Mutating a nanobody against a bacterial acetyltransferase

The target is ribosomal-protein-alanine N-acetyltransferase from Bacteroidota: MNHIIVETERLWLKSITPAIINELFQTQTKDAIKAYLGLDDLGYDHYKDIYEKGVETHRLSIFVFLLVDKETDLPIGECGFHTWNATHRRAEVFYNMRNEAFKQKGLMREALKEVLAYGFTELNLHRVQALIAAENQPSLKLLQRYGFSFEGTMREDYLVEGKNEDSECYSLLKWEWENSKK

The starting nanobody, numbered sequentially rather than by an antibody scheme, is: EVQLVESGGGLVQPGGSLRLSCAASGRTYLIYRMAWYRQAPGKGRELVAGIRRGGSTTYADSVKGRFTISRDNAKNTLYLQMNSLRPEDTAVYYCAALVLIPIPGRGRIYLAYLYWGQGTLVTVSS

Predicted structure:
Amino acid sequence: MNHIIVETERLWLKSITPAIINELFQTQTKDAIKAYLGLDDLGYDHYKDIYEKGVETHRLSIFVFLLVDKETDLPIGECGFHTWNATHRRAEVFYNMRNEAFKQKGLMREALKEVLAYGFTELNLHRVQALIAAENQPSLKLLQRYGFSFEGTMREDYLVEGKNEDSECYSLLKWEWENSKK
Amino acid sequence: EVQLVESGGGLVQPGGSLRLSCAASGRTYLIYRMAWYRQAPGKGRELVAGIRRGGSTTYADSVKGRFTISRDNAKNTLYLQMNSLRPEDTAVYYCAALVLIPIPGRGRIYLAYLYWGQGTLVTVSS
């Protein structure tokens, strides 16, 4: 399997594409896939669903960077894009630190810096959006650090455990990202 | 291209020692990191030990203090010294090499190639 790797101070950001997901599920056991991606059973079920529905849903265009700790070679989380629309040059950013021992060390902030740069330059994105729960203060602080602008509340945007929940929409435009680097 | 050939596996009693070798050939100057992985039947491949171009090493917790990774740059050969072997160390051991090729003009972005050897079986049993 071939990857793109983006280097940060403490991480390798290893690309996980639909093609790589397909190869993993076609050739590896459940335990091997979980170890490779750093997943618990819930995370495995999520990736299996992507694989099984991949032909019908890979047009949602997912591009994941697996966070790999340089010192331990452990996969500790993920940061990437989904709902990528190449025609309109937009995507939604997502991130998840799966390994508790690595939380609260600024690693996701370090990763997101490079993932945004990759999205705006290599993926030619114009707009990156984020949808967060209103109470998610860690994500809010992360988005504010990178200059995301609040756009509004998406009323009853998604279903969580039988309840229709709001999400808070934030966005970052390519020219805003470029100006913040000056 | 990089080719990796492991040797030195075999049957050993608990408490015994083995030394695995991995001979690298081809474009070995592109190797950023070499590592030993192992895979027991029905299990995923797990990292055992790694060594970077600059010499820094990493070890899985289960082997710290018992296993030592080393590298002979003149011979392009990676070693794993395995001491105080236990039945749970039984696995096929694989040599791996990570090659990073920088994308021109993109200083922190690389094409990554992971090369594997064929594996060598280590059995720890009375």

Every structure and outcome here is a computed prediction, not a laboratory measurement.

The binder's CDR3 loop holds Arg106, which forms a salt bridge with target Glu122, and Ala112, which lies against target His3 and Ile5 and hydrogen-bonds to His3, backbone to backbone. Following R106H and A112T, how does binding compare with the starting baseline? It is predicted to be worse, with no reliable placement on the target. Histidine is shorter than arginine and mostly uncharged, so it may not sustain the salt bridge.

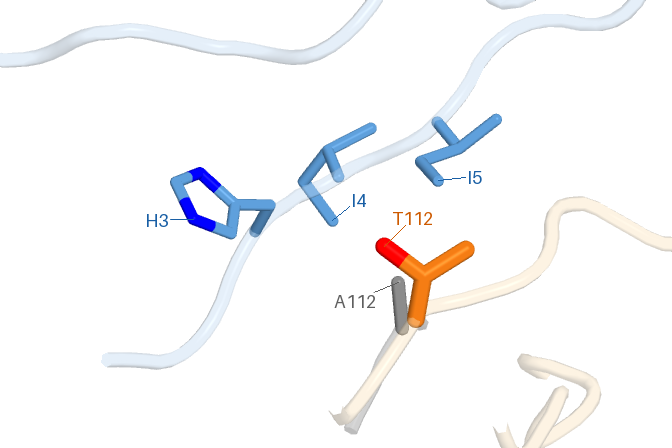
A112T on the baseline pose near target His3, Ile4 and Ile5, with the old side chain gray, the new one orange and target residues blue. Here and below, any dashes link polar atoms that lie close in one sampled model; the text goes by what most predictions agree on, which may be fewer bonds.

Binder Tyr110, also in CDR3, pairs its backbone with target Ile5 and hydrogen-bonds to target Glu7. Would Y110W with R106Q be a step backward? Yes, predicted binding worsens, and the binder's position becomes uncertain. Glutamine lacks arginine's charge and tryptophan lacks tyrosine's hydroxyl; either loss could matter.

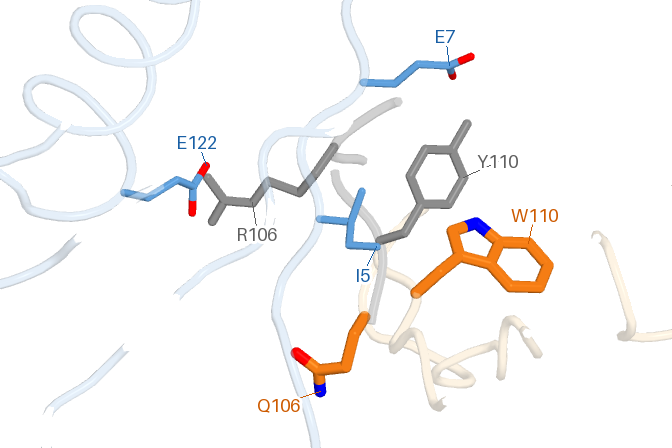
Y110W and R106Q on the baseline pose, near target Ile5, Glu7 and Glu122.

In the same loop, Arg108 makes a backbone hydrogen bond with target Glu7. Do R106Y and R108T together improve or spoil binding? They are predicted to spoil it, leaving no dependable pose. Removing two positive charges probably suits this glutamate-rich surface poorly.

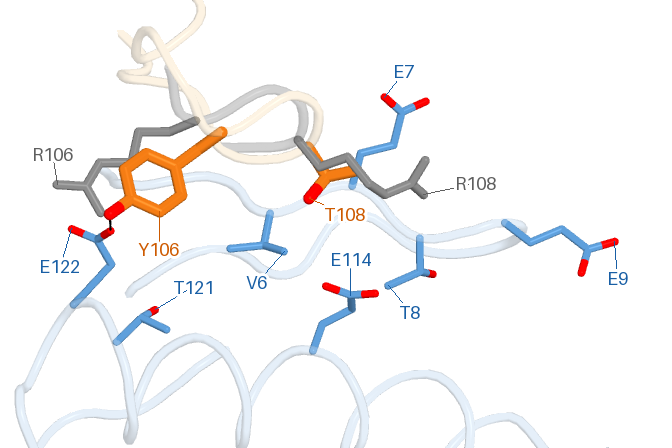
R108T and R106Y near target Glu7, Glu9, Glu114 and Glu122.

CDR3's Ile103 only grazes target Ile4, while binder Tyr110 and Ala112 pair with that same target strand. What verdict would you give I103V, Y110R and A112I? Unfavourable: expected binding goes down. No trustworthy complex emerges, though changing two strand-pairing residues at once may disturb their alignment.

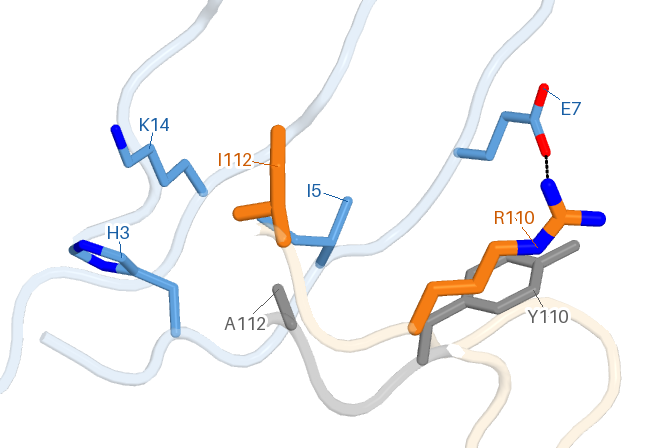
A112I and Y110R near target His3, Ile5, Glu7 and Lys14.

CDR2's Thr58 brushes target Glu71. What does T58H do when joined by I103Y and R108Y, at the positions beside target Ile4 and Glu7? The combination impairs predicted binding. With the binder's placement unresolved, there are no contacts to explain why.

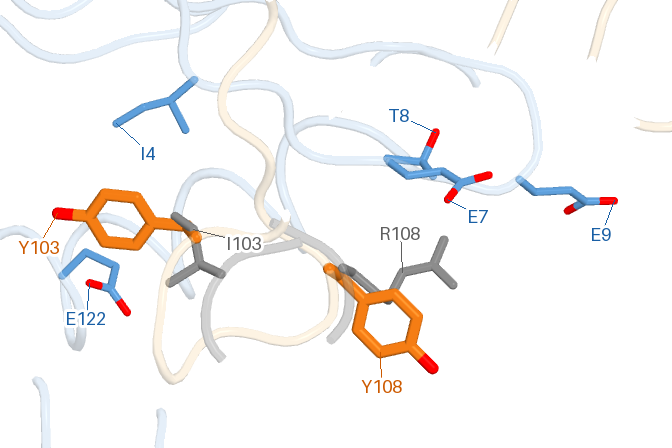
R108Y and I103Y near target Ile4, Glu7 and Glu122.

In CDR3, Leu111 rests on target Ile4, and its neighbour Ala112 on target His3 and Ile5. Where does the L111I and A112E variant stand relative to the baseline? Ahead in predicted binding, so it becomes the new baseline. Binder Glu112 keeps alanine's contacts and adds a salt bridge to target Lys14, a plausible source of the gain, since Ile111 touches the target only lightly. Elsewhere, binder Leu100 gains packing against target Ile5, and binder Arg108 forms a salt bridge with target Glu7, although it also nears the like-charged target Lys70. Binder Arg33 loses its packing against target Asp73.

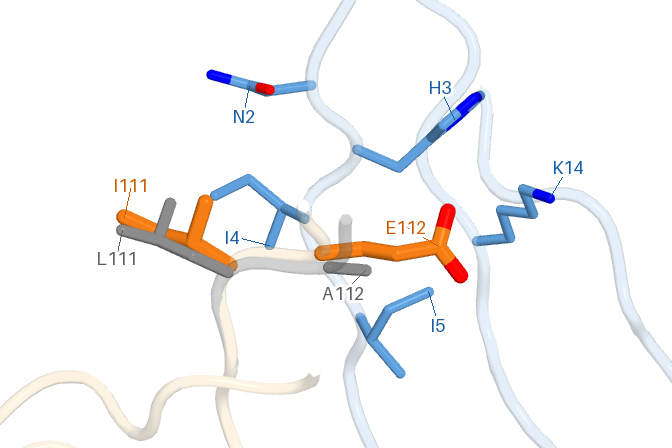
A112E and L111I near target His3, Ile4, Ile5 and Lys14.

CDR1's Arg33 still has a salt bridge to target Asp73, as binder Glu112 does to target Lys14. After R33F and E112A, how does the binder compare with the baseline? It is predicted to bind worse and cannot be placed reliably. Neither new side chain can form a salt bridge, but this variant cannot separate the two losses.

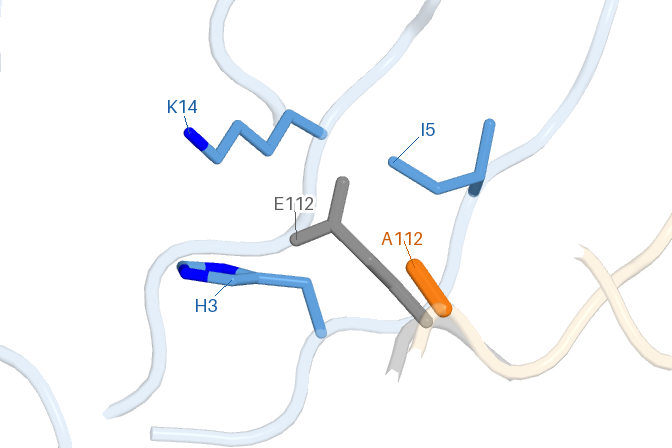
E112A near target His3, Ile5 and Lys14.

CDR1's Leu30 has no lasting target contact, while CDR3's Tyr113 leans on target Asn2. Would L30Y, E112A and Y113I be a step backward? Yes, a large one in predicted binding, with no clear pose. Losing the charge that pairs with target Lys14 may contribute.

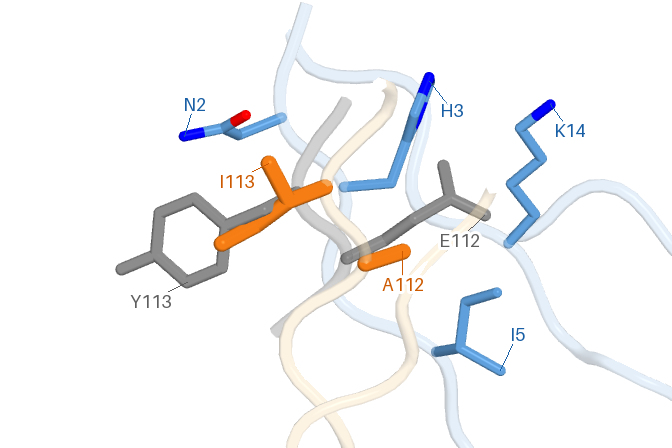
E112A and Y113I near target Asn2, His3, Ile5 and Lys14.

Binder Arg106 still pairs with target Glu122, and binder Tyr110 now packs against target Ile5 besides making its hydrogen bonds. Do R106G and Y110R improve or spoil binding? They spoil it badly in the prediction, and no convincing complex forms. Glycine removes the charged side chain and may loosen the loop, while arginine probably substitutes poorly for an aromatic ring.

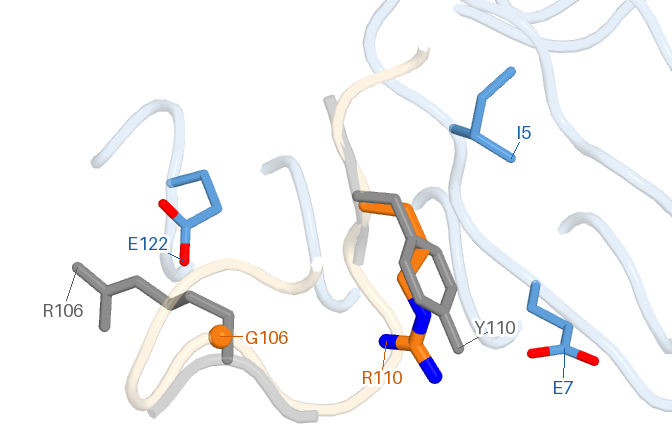
Y110R and R106G near target Ile5, Glu7 and Glu122.

Binder Tyr110 and Glu112 both lie against target Ile5, reaching target Glu7 and Lys14 respectively. What is your verdict on Y110W with E112T? Strongly unfavourable: computed binding falls far, and the pose is uncertain. Threonine cannot supply the negative charge, and tryptophan may fit awkwardly along the strand.

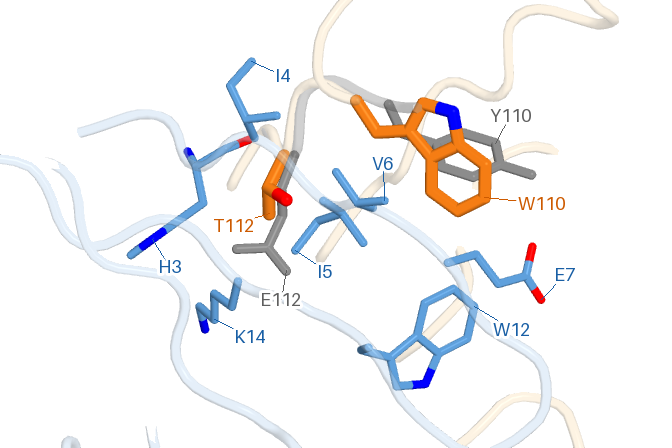
Y110W and E112T on the baseline pose, near target His3, Ile5, Glu7 and Lys14.

In the baseline, neither CDR1's Tyr32 nor CDR3's Gly107 touches the target consistently, and binder Tyr113 rests on target Asn2. What do Y32L, G107P and Y113I do? They enhance predicted binding, and all three are carried forward. Binder Leu32 settles against target Trp12, a good hydrophobic match. Binder Pro107 makes no steady contact but may stiffen the loop. These effects perhaps outweigh the losses: binder Ile113 only skims target Asn2, binder Ile109 leaves target Val6, and binder Arg108 gives up its salt bridge to target Glu7, though it also moves clear of target Lys70.

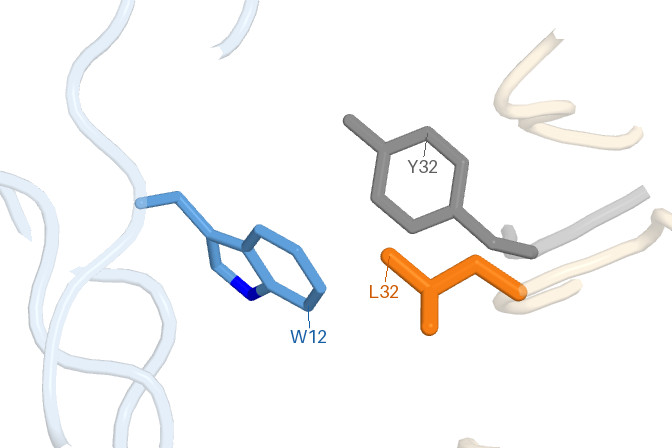
Y32L near target Trp12.

Within CDR3, Leu100 sits against target Ile5 and Trp12, and Ile109 against Tyr118 and Glu122 on a target helix. Where does the L100I and I109N variant stand? Behind the baseline in predicted binding. Binder Ile100 keeps target Trp12 but loses Ile5, and binder Asn109 makes only glancing contacts. Reduced nonpolar packing is the likely cost, and hydrogen bonds gained elsewhere apparently do not repay it.

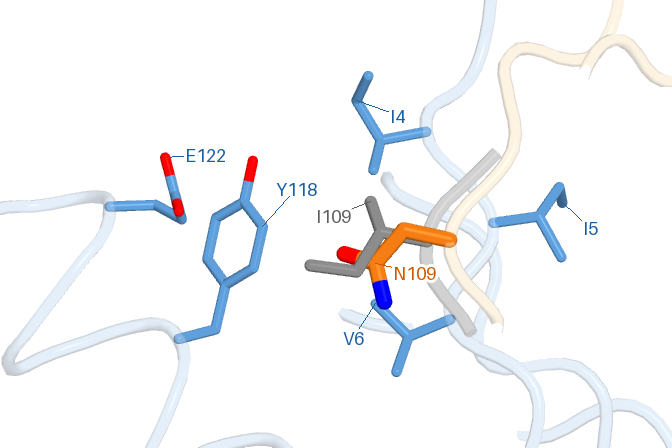
I109N near target Ile5, Val6, Tyr118 and Glu122.

Binder Leu32 meets target Trp12, binder Ile111 grazes target His3 and Ile4, and binder Glu112 pairs with target Lys14. Following L32Y, I111V and E112A, how does binding compare? It is predicted to be worse. Binder Tyr32 adds a hydrogen bond to target Trp12 and Val111 remains peripheral, but the Lys14 salt bridge disappears, and binder Leu100 and Tyr110 stop packing against target Ile5. Those losses seem to outweigh the new bond.

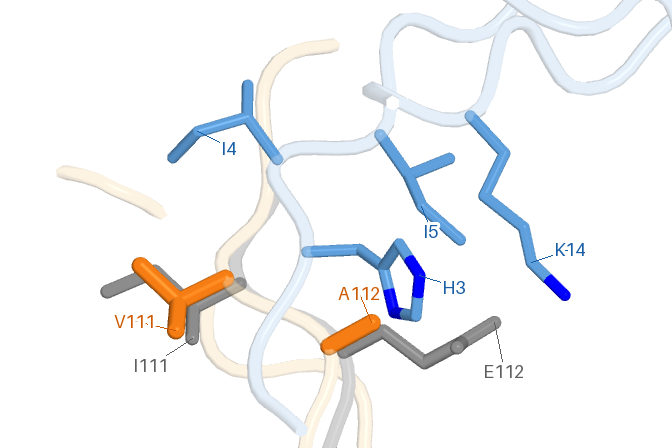
E112A and I111V near target His3, Ile4, Ile5 and Lys14.

Would just L32Y and E112A, at the positions facing target Trp12 and Lys14, be a step backward? Yes, modelled binding worsens. Binder Tyr32 still lies against Trp12, yet the same salt bridge and Ile5 packing are lost. The decline therefore does not require I111V, and it again suggests a role for binder Glu112.

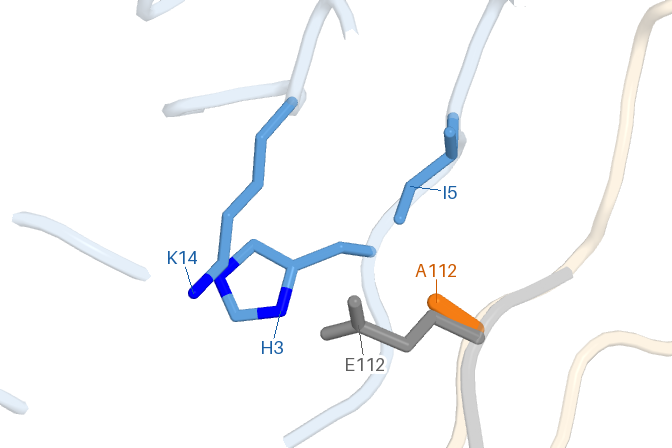
E112A near target His3, Ile5 and Lys14.

Binder Arg33 now both packs against target Asp73 and forms a salt bridge with it, while CDR3's Gly105 has no regular partner. Do R33W and G105D improve or spoil binding? They are predicted to improve it, and both are kept. Neither new residue contacts the target steadily, so the effect may be indirect. In CDR1, Tyr29 gains packing and a hydrogen bond with target Glu7, and Leu30 replaces Leu32 against target Trp12. Meanwhile, CDR2's Arg52 loses its hydrogen bonds to the backbone of target Lys70 and Glu71.

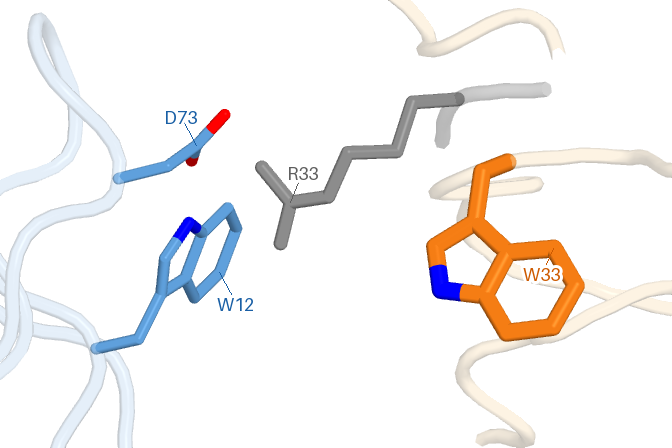
R33W with target Trp12 and Asp73.

This variant is the best overall, carrying Y32L, R33W, G105D, G107P, L111I, A112E and Y113I. It is predicted to bind far better than the start, with moderate confidence in its interface: EVQLVESGGGLVQPGGSLRLSCAASGRTYLILWMAWYRQAPGKGRELVAGIRRGGSTTYADSVKGRFTISRDNAKNTLYLQMNSLRPEDTAVYYCAALVLIPIPDRPRIYIEILYWGQGTLVTVSS

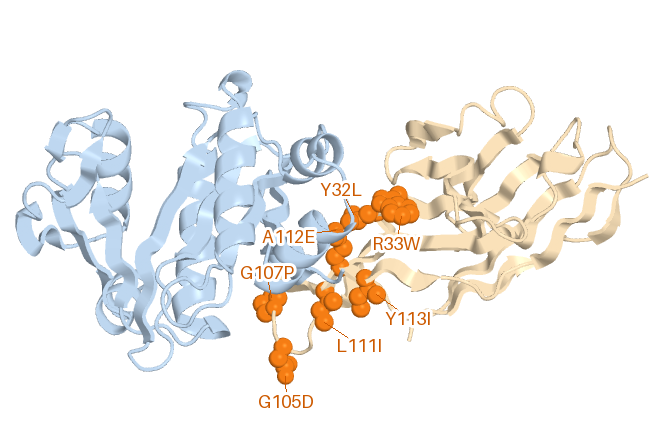
The final complex, with the target pale blue, the binder pale orange and side chains that differ from the start as orange spheres.

The predictions favor a CDR3 that runs along the target's N-terminal strand, with binder positions 108, 110 and 112 making backbone hydrogen bonds to target Glu7, Ile5 and His3. Complementary charges surround this pairing: binder Glu112 meets target Lys14, binder Arg106 meets target Glu122, and binder Arg108 ends up paired with target Glu114. They also favor hydrophobic side chains, with binder Leu100 over target Ile5 and Trp12, binder Tyr29 and Leu30 against that same tryptophan, and binder Ile109 against target Tyr118. The salt bridge to target Asp73 appears dispensable.

The changes to avoid are removing the charge at binder positions 106, 108 or 112, replacing Tyr110 with tryptophan or arginine, and making position 109 polar. Every variant with one of these is predicted to bind worse, although each carries other mutations too, so the role of any single residue remains an inference.